Client: The target is the beta-aryl ether-cleaving protein from Hyphomicrobiales: MTILLYDLVGSDPSRPFSPHCWKARMALAHKGLAFEALPTRFTEVSDVEGGGGARGRTVPVIRDGETVVQDSFAIAEYLDDTYPDRPALFQGQSGRALARFVESWTQRTLHPAIVRATILDIHAAQDDENKAFFRAKREKAFGKPLEEVQDGRTEEKRLAASKSLEPLRATLRNQPFLAGERPMFADYIVFGGFQWLRVLSTFRLLDDGDPIADWFERCLDLHGGLGRQVPSAA

The starting binder is: MARRIKTSNGRTYTRAEAIRRAIELARKRRDNGGIEGLSIAERILLRELLDGILGEDEIAYILISSKDDQHLIEYLESELEEEER

In silico complex, binder last:
């Protein structure tokens, strides 16, 4: 029985890029669960099964038999609850609670830095219809052109973004993963952001020799190199 | 799968209800001197509604943290029009 994963892509369906979808992809692989990725573009997201409710329709979405789960964190919780005999994604309820903090921190530090450095690369990765859709939606939300949103590539802004990651860097000096000796969902939360950057942009956020870069290389090689199999933009 | 936004005050909202309530609170904040124009309960509610409305959108943090209430209101009004279309 193969799980279906609705997985965001641009013009090239072999290059999934979404940080949220990468969290789900890594979680499935961590559990050793076979899955089939269903390439989904921004304009197609509204057609994904499971209905949007209050959040509207987003990806990732999985279908596991008759069960449909939307939201990357909810997917990870579902997998631990449903497949407890497979490697855990969270270390108990306390681990789930701390992973929520990691998600909030990542979305408020790393993701904004990536957007401000690379939103034009994200746009460029879309086909023509989705370029127009992406620009219209994002410019409405930001209240300004994408070209003005992308202001994070100066050396001053790069250094500030990198410095904001010091809690992550300091942790990784002393252990191979955020979860300790082995990766758990908290690692995949942060990994999704760096994979997003890696797949879509040649922009270099981190200095050479950064412990975060060493950790990211370890994550790329997890699960038979699942992350590394997608070519980088660089 | 949850189809409504739940907030810590125990209430649930459809997307349209959440957007309308968020607009009301954002207008109140704009019209009454900023954050001081909302009670603590209203500040919490507005943040919970915005989090529920925006979900896993990589730009949600900009709208949730915005000091530009007029832009936030205009964005939410546009979203409500799409929701009710």
């Amino acid at each position: 029985m193969t799980i279906l994963l609705y997985d965001l892509v641009g013009s090239d369906p072999s290059r999934p890029f979404s940080p949220h979808c990468w969290k789900a992809r890594m979680a499935l692989a961590h559990k050793g669960l076979a899955f089939e990725a269903l390439p989904t573009r921004f304009t197609e997201v509204s057609d994904v099964e499971g209905g949007g409710g209050a959040r509207g329709r987003t990806v990732p979405v999985i279908r596991d038999g008759e069960t449909v789960v939307q939201d990357s964190f909810a997917i990870a919780e579902y997998l631990d609850d449903t497949y407890p005999d497979r490697p855990a994604l969270f270390q108990g309820q306390s681990g789930r609670a701390l992973a929520r903090f990691v998600e909030s921190w990542t979305q408020r530090t790393l993701h904004p830095a990536i957007v401000r450095a690379t939103i034009l690369d994200i746009h460029a990765a879309q086909d023509d219809e989705n370029k127009a859709f992406f620009r219209a939606k994002r410019e409405k939300a930001f209240g300004k052109p994408l070209e003005e949103v992308q202001d994070g590539r100066t050396e001053e802004k790069r250094l500030a973004a990198s410095k904001s990651l010091e809690p992550l860097r300091a942790t990784l000096r002393n252990q191979p993963f955020l979860a300790g000796e082995r990766p758990m969902f908290a690692d995949y939360i942060v990994f999704g952001g760096f994979q997003w950057l890696r797949v879509l942009s040649t922009f270099r956020l981190l200095d050479d020799g950064d412990p975060i870069a060493d950790w990211f290389e370890r994550c790329l090689d997890l699960h038979g190199g699942l992350g590394r199999q997608v070519p980088s933009a660089a | 799968m949850a189809r409504r936004i739940k907030t810590s005050n125990g209430r649930t909202y459809t997307r349209a209800e959440a957007i309308r309530r968020a607009i009301e609170l954002a207008r109140k904040r704009r019209d009454n001197g900023g954050i001081e124009g909302l009670s603590i309960a209203e500040r919490i509610l507005l943040r919970e509604l915005l989090d529920g409305i925006l979900g896993e959108d990589e730009i949600a943090y900009i709208l949730i943290s915005s000091k530009d209430d007029q832009h936030l209101i205009e964005y939410l009004e546009s979203e409500l029009e799409e929701e009710e279309r």

Consultant: Every structure, gain, loss and tie discussed here is a computed estimate, with nothing measured.

Client: What does E56N do to the binder?

Consultant: Predicted affinity is lower, so the starting design remains the parent sequence. Neither Glu56 nor Asn56 in this binder loop gives a reliable pose, leaving no contacts to explain the difference.

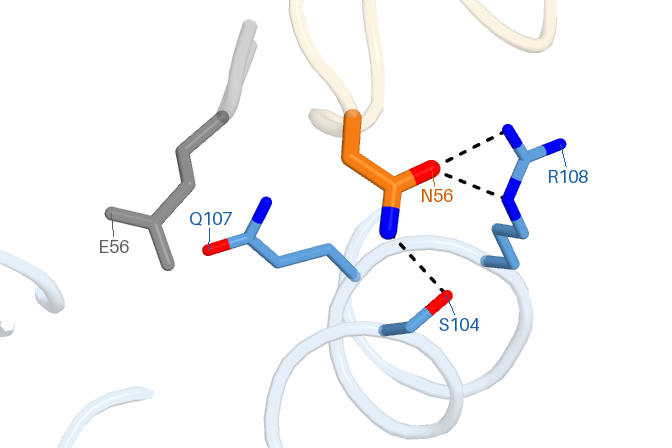
E56N near target Ser104, Gln107 and Arg108, with the old binder overlaid on the new pose, the old side chain gray, the new one orange and target residues blue. In every panel, a dashed line is a polar contact in that particular model; some don't hold up in repeat predictions, and the text doesn't count them.

Client: And D57T, in helix 3?

Consultant: It raises predicted affinity and becomes the parent sequence. The binder now settles into a defined pose. Thr57 only grazes target His20, so direct contact explains little, though removing a charge from an acidic stretch of the binder may help.

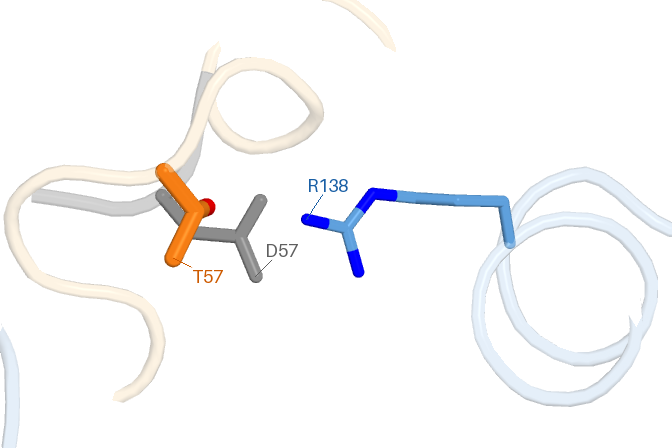
D57T, shown with target Arg138.

Client: What about E58D+I62P?

Consultant: Predicted affinity is lower, and the pose becomes uncertain. In the parent sequence, Glu58 touches target Val115 and Trp196 and forms a salt bridge with Arg138, while Ile62 rests against target Phe142. Proline may disrupt helix 3, but this variant cannot separate the mutations.

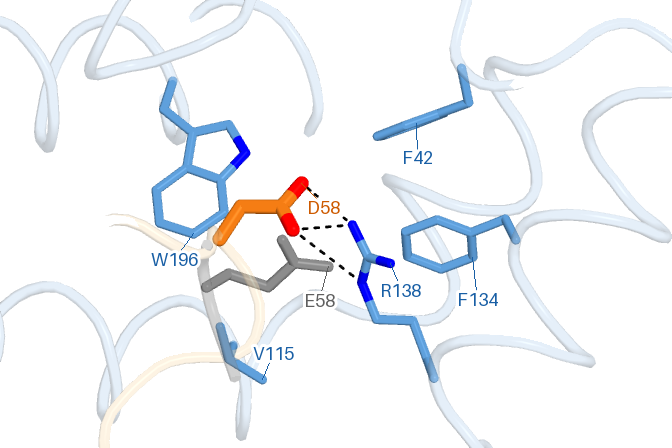
E58D, with target Val115, Arg138 and Trp196.

Client: How does R15F+E56M fare?

Consultant: Predicted affinity is higher, and both mutations are kept. Phe15 in helix 1 lies against target Arg55 and Gly56, as Arg15 did. Glu56 had a salt bridge to target Lys23 and hydrogen bonds to Ser72, but sat near the acidic Asp71 and Glu103. The pose shifts, bringing Met56 against target Arg138, while binder Glu58 trades Arg138 for His111.

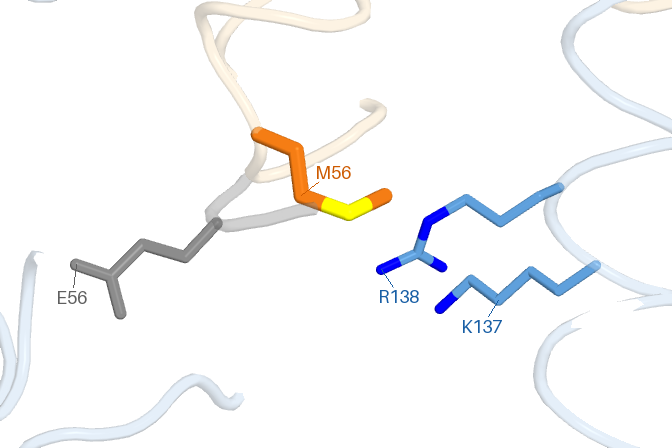
E56M beside target Lys137 and Arg138, with the old binder overlaid on the new pose.

Client: What if M56E restores the glutamate?

Consultant: That lowers predicted affinity, so Met56 contributes in its own right. The pose shifts, and Glu56 returns to target Lys23 and Ser72. Repulsion from target Asp71 and Glu103, or the loss of binder contacts with Gln107, His111 and Pro112, may outweigh those polar bonds.

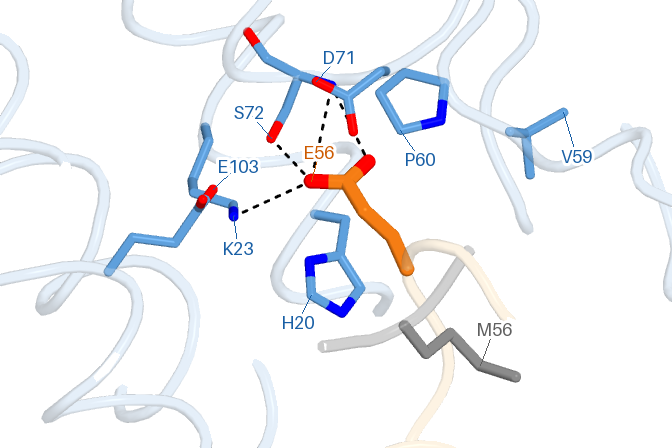
M56E among target His20, Lys23, Asp71, Ser72 and Glu103, with the old binder overlaid on the new pose.

Client: What happens with I59P?

Consultant: Predicted affinity is far lower, with no dependable pose. Binder Ile59 nestles against target Arg138 and Phe142. Proline offers less hydrophobic reach and lacks the backbone hydrogen a helix uses, so both contact and local shape probably suffer.

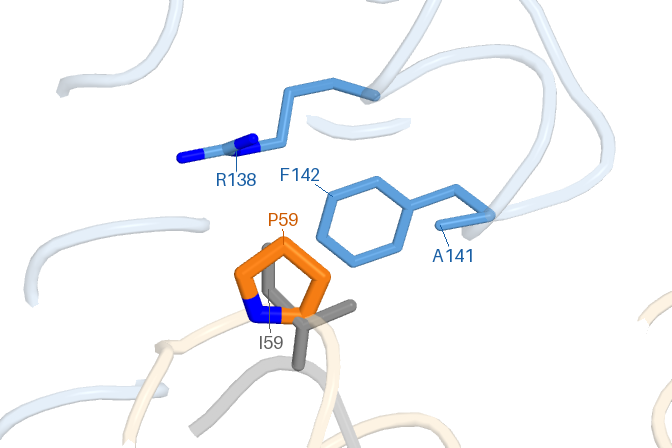
I59P, with target Arg138, Ala141 and Phe142.

Client: And E79Q, in helix 4?

Consultant: The variant has much lower predicted affinity and no settled pose. Binder Glu79 forms salt bridges with target Arg55 and Lys140. Glutamine is similar in size but neutral, which points to the charge as what matters.

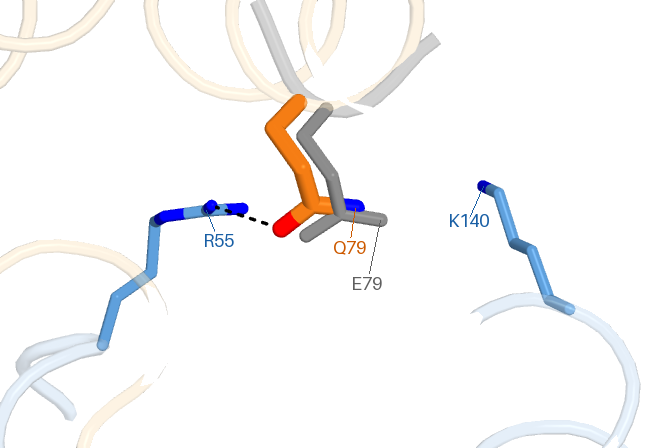
E79Q, with target Arg55 and Lys140.

Client: What does reverting with F15R show?

Consultant: Predicted affinity is lower, so Phe15 also contributes. Phenylalanine covers target Arg55 and Gly56, whereas arginine keeps only Arg55 and puts like charges together. Binder Glu79 also loses its bridge to Arg55. An uncharged side chain seems to suit this loop better.

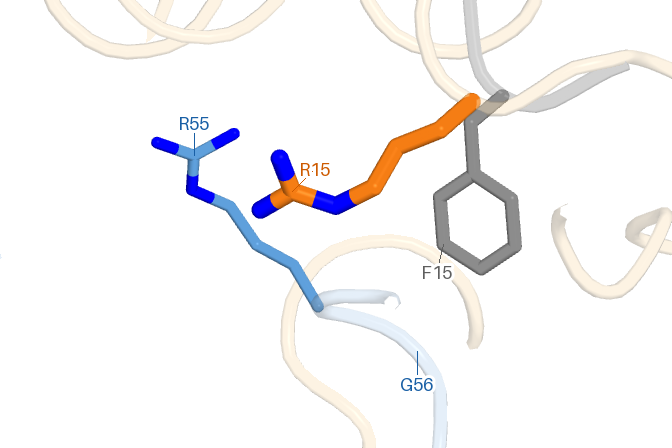
F15R, with target Arg55 and Gly56.

Client: How about E82K?

Consultant: Far lower affinity is predicted, and the binder's placement becomes unclear. Glu82 in helix 4 pairs with target Lys140, and lysine would turn that attraction into repulsion.

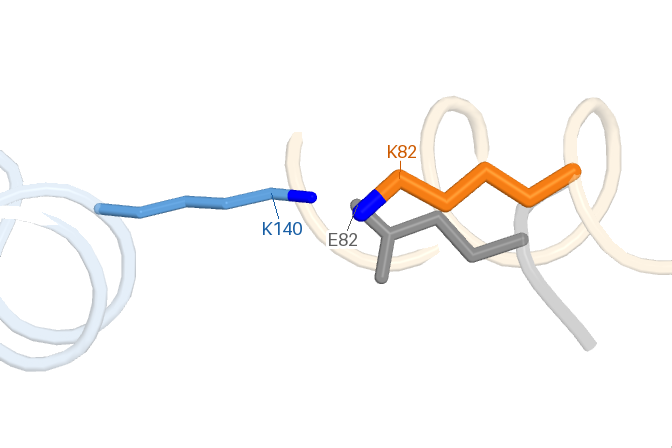
E82K, with target Lys140.

Client: And Y61D, in helix 3?

Consultant: It lowers predicted affinity. Binder Tyr61 lies across target Arg108 and Pro112, while the shorter aspartate reaches only Pro112. Binder Asp51 gains a salt bridge to Arg108, apparently too little to replace the ring's broad contact.

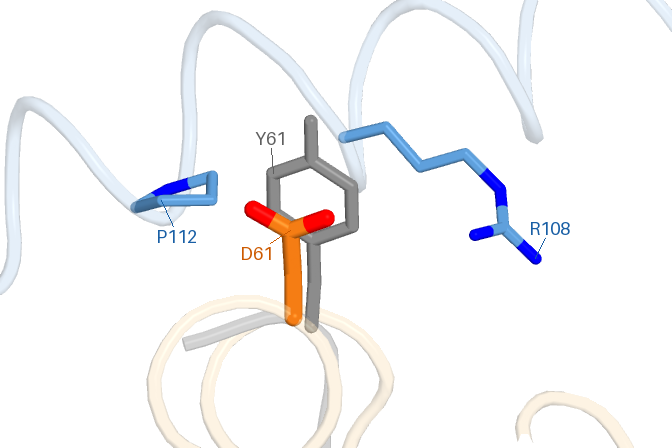
Y61D, with target Arg108 and Pro112.

Client: What about a ring next door, with I62Y?

Consultant: Predicted affinity comes out lower. Binder Ile62 fits among target Pro112, Val115, Arg116 and Phe142. Tyrosine adds a hydrogen bond to target Lys144 but keeps only Phe142 from that group, and binder Leu63 loses Phe142. The site appears to prefer a compact aliphatic side chain.

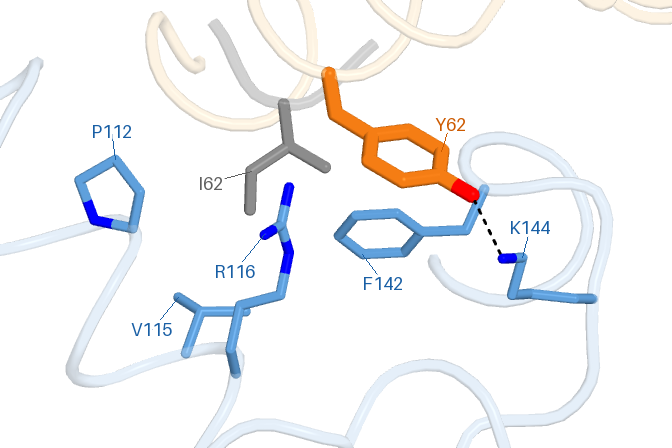
I62Y, with target Pro112, Val115, Arg116, Phe142 and Lys144.

Client: What comes of I53Y+E82A?

Consultant: Predicted affinity is much lower, and no pose can be trusted. Ile53 in helix 2 only brushes target Arg55, while Glu82 has its bridge to target Lys140. Losing that bridge would fit the E82K result, but the bulky tyrosine could also be responsible.

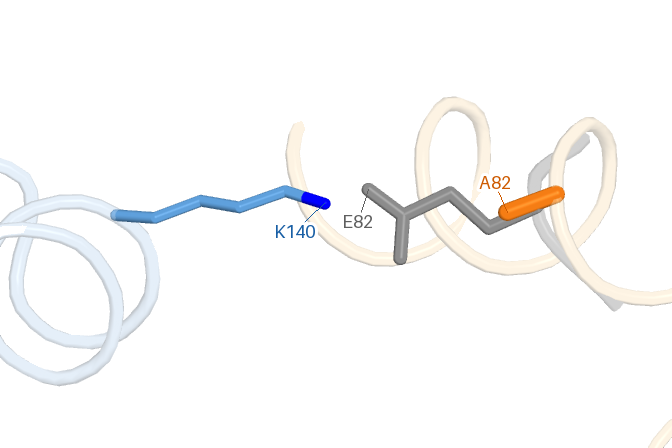
E82A beside target Lys140, with the variant overlaid on the earlier design's pose.

Client: And M56A+Y75N?

Consultant: The pair gives far lower predicted affinity and an unresolved pose. Binder Met56 leans on target Arg138, and Tyr75 in helix 4 covers target Lys140 and Ala141. Both replacements remove nonpolar surface, though their individual effects are unknown.

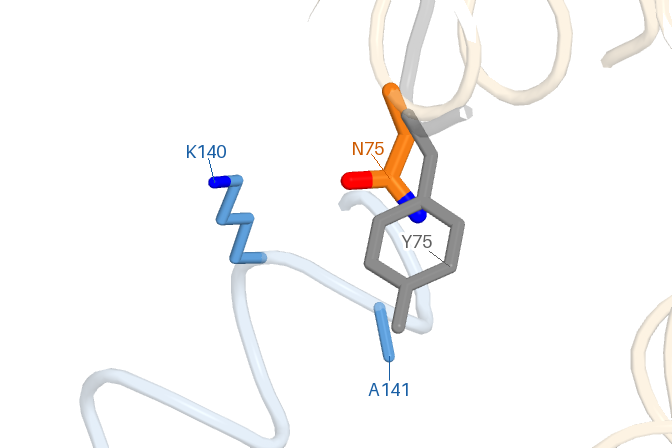
Y75N, with target Lys140 and Ala141.

Client: Does M1I matter?

Consultant: Predicted affinity is essentially unchanged, so the parent sequence keeps Met1. That residue has no lasting contact with the target, and isoleucine only skims target Ala54.

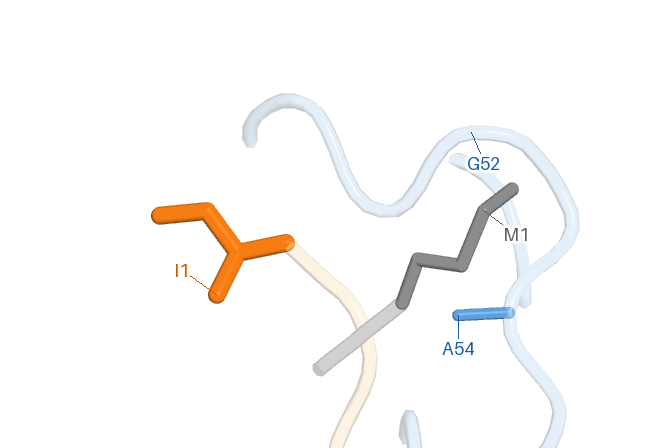
M1I, with target Gly52 and Ala54.

Client: What about R47E, in helix 2?

Consultant: Predicted affinity is higher, and this variant becomes the parent sequence. Binder Arg47 sat against the like-charged target Arg108, and glutamate forms a salt bridge there instead, the likely source of the gain. Binder Tyr61 adds a hydrogen bond to Arg108, although Glu79 loses its bridge to target Arg55.

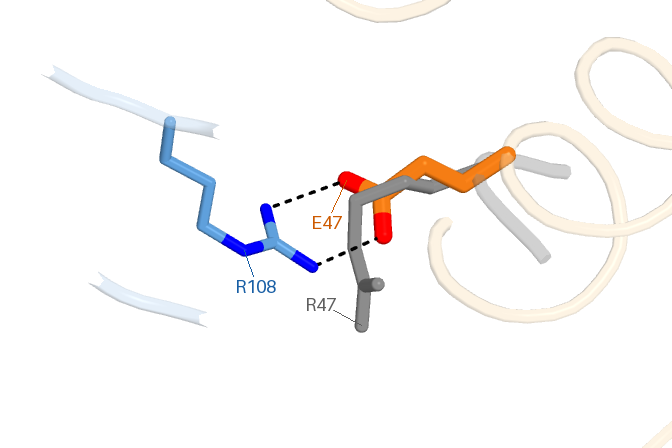
R47E, with target Arg108.

Client: And E58D on its own?

Consultant: It gives higher predicted affinity and is carried forward. Binder Glu58 touched target His111, Val115 and Trp196, whereas Asp58 sits against His111 and Pro112. Binder Thr57 gains a hydrogen bond to target Gln107, while Tyr61 loses its bond to Arg108. These trades do not clearly explain the gain. The result suggests proline was the problem in E58D+I62P, though the parent sequence has changed since.

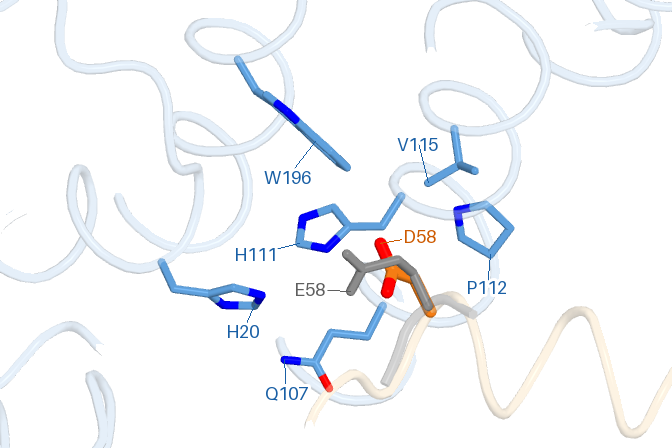
E58D, with target Gln107, His111, Pro112, Val115 and Trp196.

Client: How does I59L+H71N do?

Consultant: Predicted affinity is lower. Leu59 keeps isoleucine's contacts with target Arg138 and Phe142. In helix 4, His71 hydrogen-bonds to the backbone of target Ala141 and Gly143 and rests against Phe142 and Gly143. Asn71 bonds to the backbone of Ala141 and Phe142 but loses that packing. The missing ring is a plausible cause, though neither mutation is isolated.

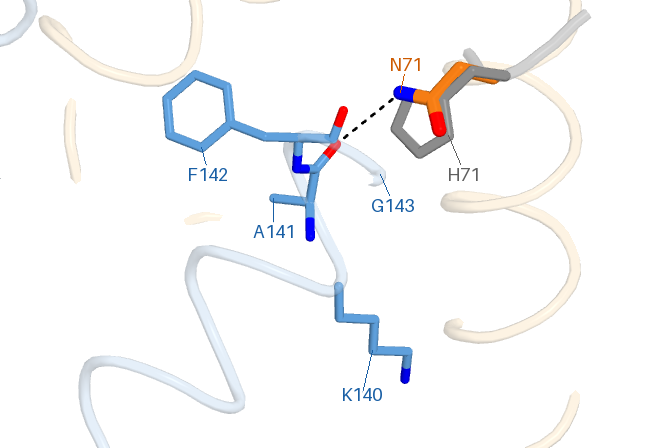
H71N, with target Ala141, Phe142 and Gly143.

Client: And L54I, in helix 2?

Consultant: Predicted affinity stays about level, and Leu54 is retained. Leucine scarcely reaches target Ala141 and isoleucine makes no steady contact, so little is at stake.

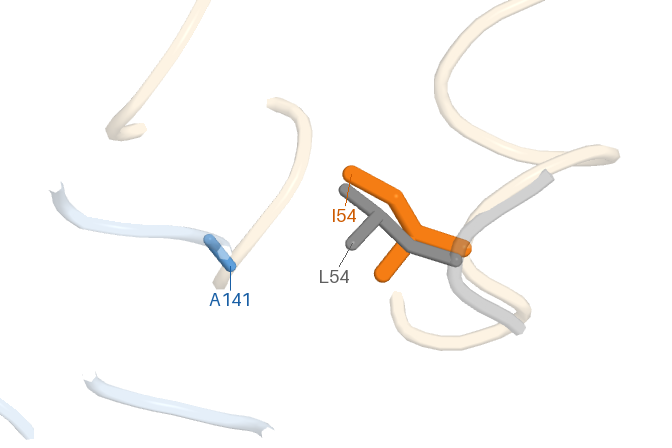
L54I, with target Ala141.

Client: Which design comes out best overall?

Consultant: The one carrying R15F+R47E+E56M+D57T+E58D. Its predicted affinity is far higher than the starting design's, and its interface is modelled with confidence. Its sequence is: MARRIKTSNGRTYTFAEAIRRAIELARKRRDNGGIEGLSIAERILLEELLDGILGMTDIAYILISSKDDQHLIEYLESELEEEER

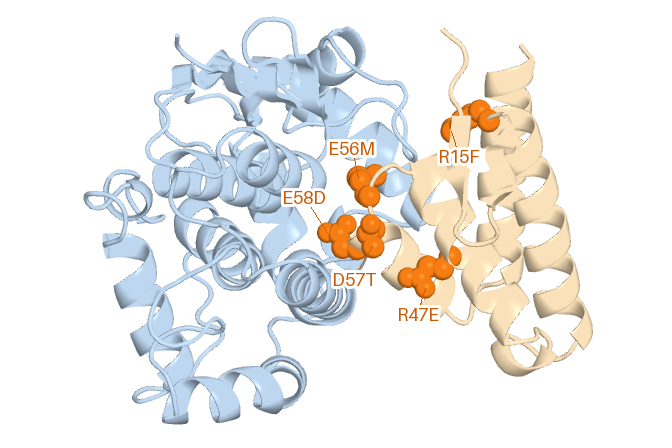
The whole final complex, with the target pale blue, the binder pale orange and side chains that differ from the start as orange spheres.

Client: So what does this target want from a binder?

Consultant: The predictions favor a hydrophobic core flanked by acids that meet the target's basic residues. In helix 3, binder Ile59, Ile62 and Leu63 gather around target Phe142, with Ile62 also reaching Pro112 and Val115. Tyr61 supplies a ring against target Arg108, Thr57 hydrogen-bonds to Gln107, and a short aspartate at binder position 58 suits His111 and Pro112. The preceding loop does better with Met56 against target Arg138, and helix 1 with Phe15 in place of arginine.

In helix 4, the binder's His71 and Tyr75 rings cover the target stretch from Lys140 to Gly143. Binder Glu79 and Glu82 pair with target Lys140, Glu47 with Arg108, and Asp51 with Arg55.

The predictions argue against positive charge at binder positions 15, 47 and 82, neutralizing Glu79, and proline in helix 3. They also disfavor tyrosine at 62 and acids at 56, 57 or 61, so negative charge helps only in the right places.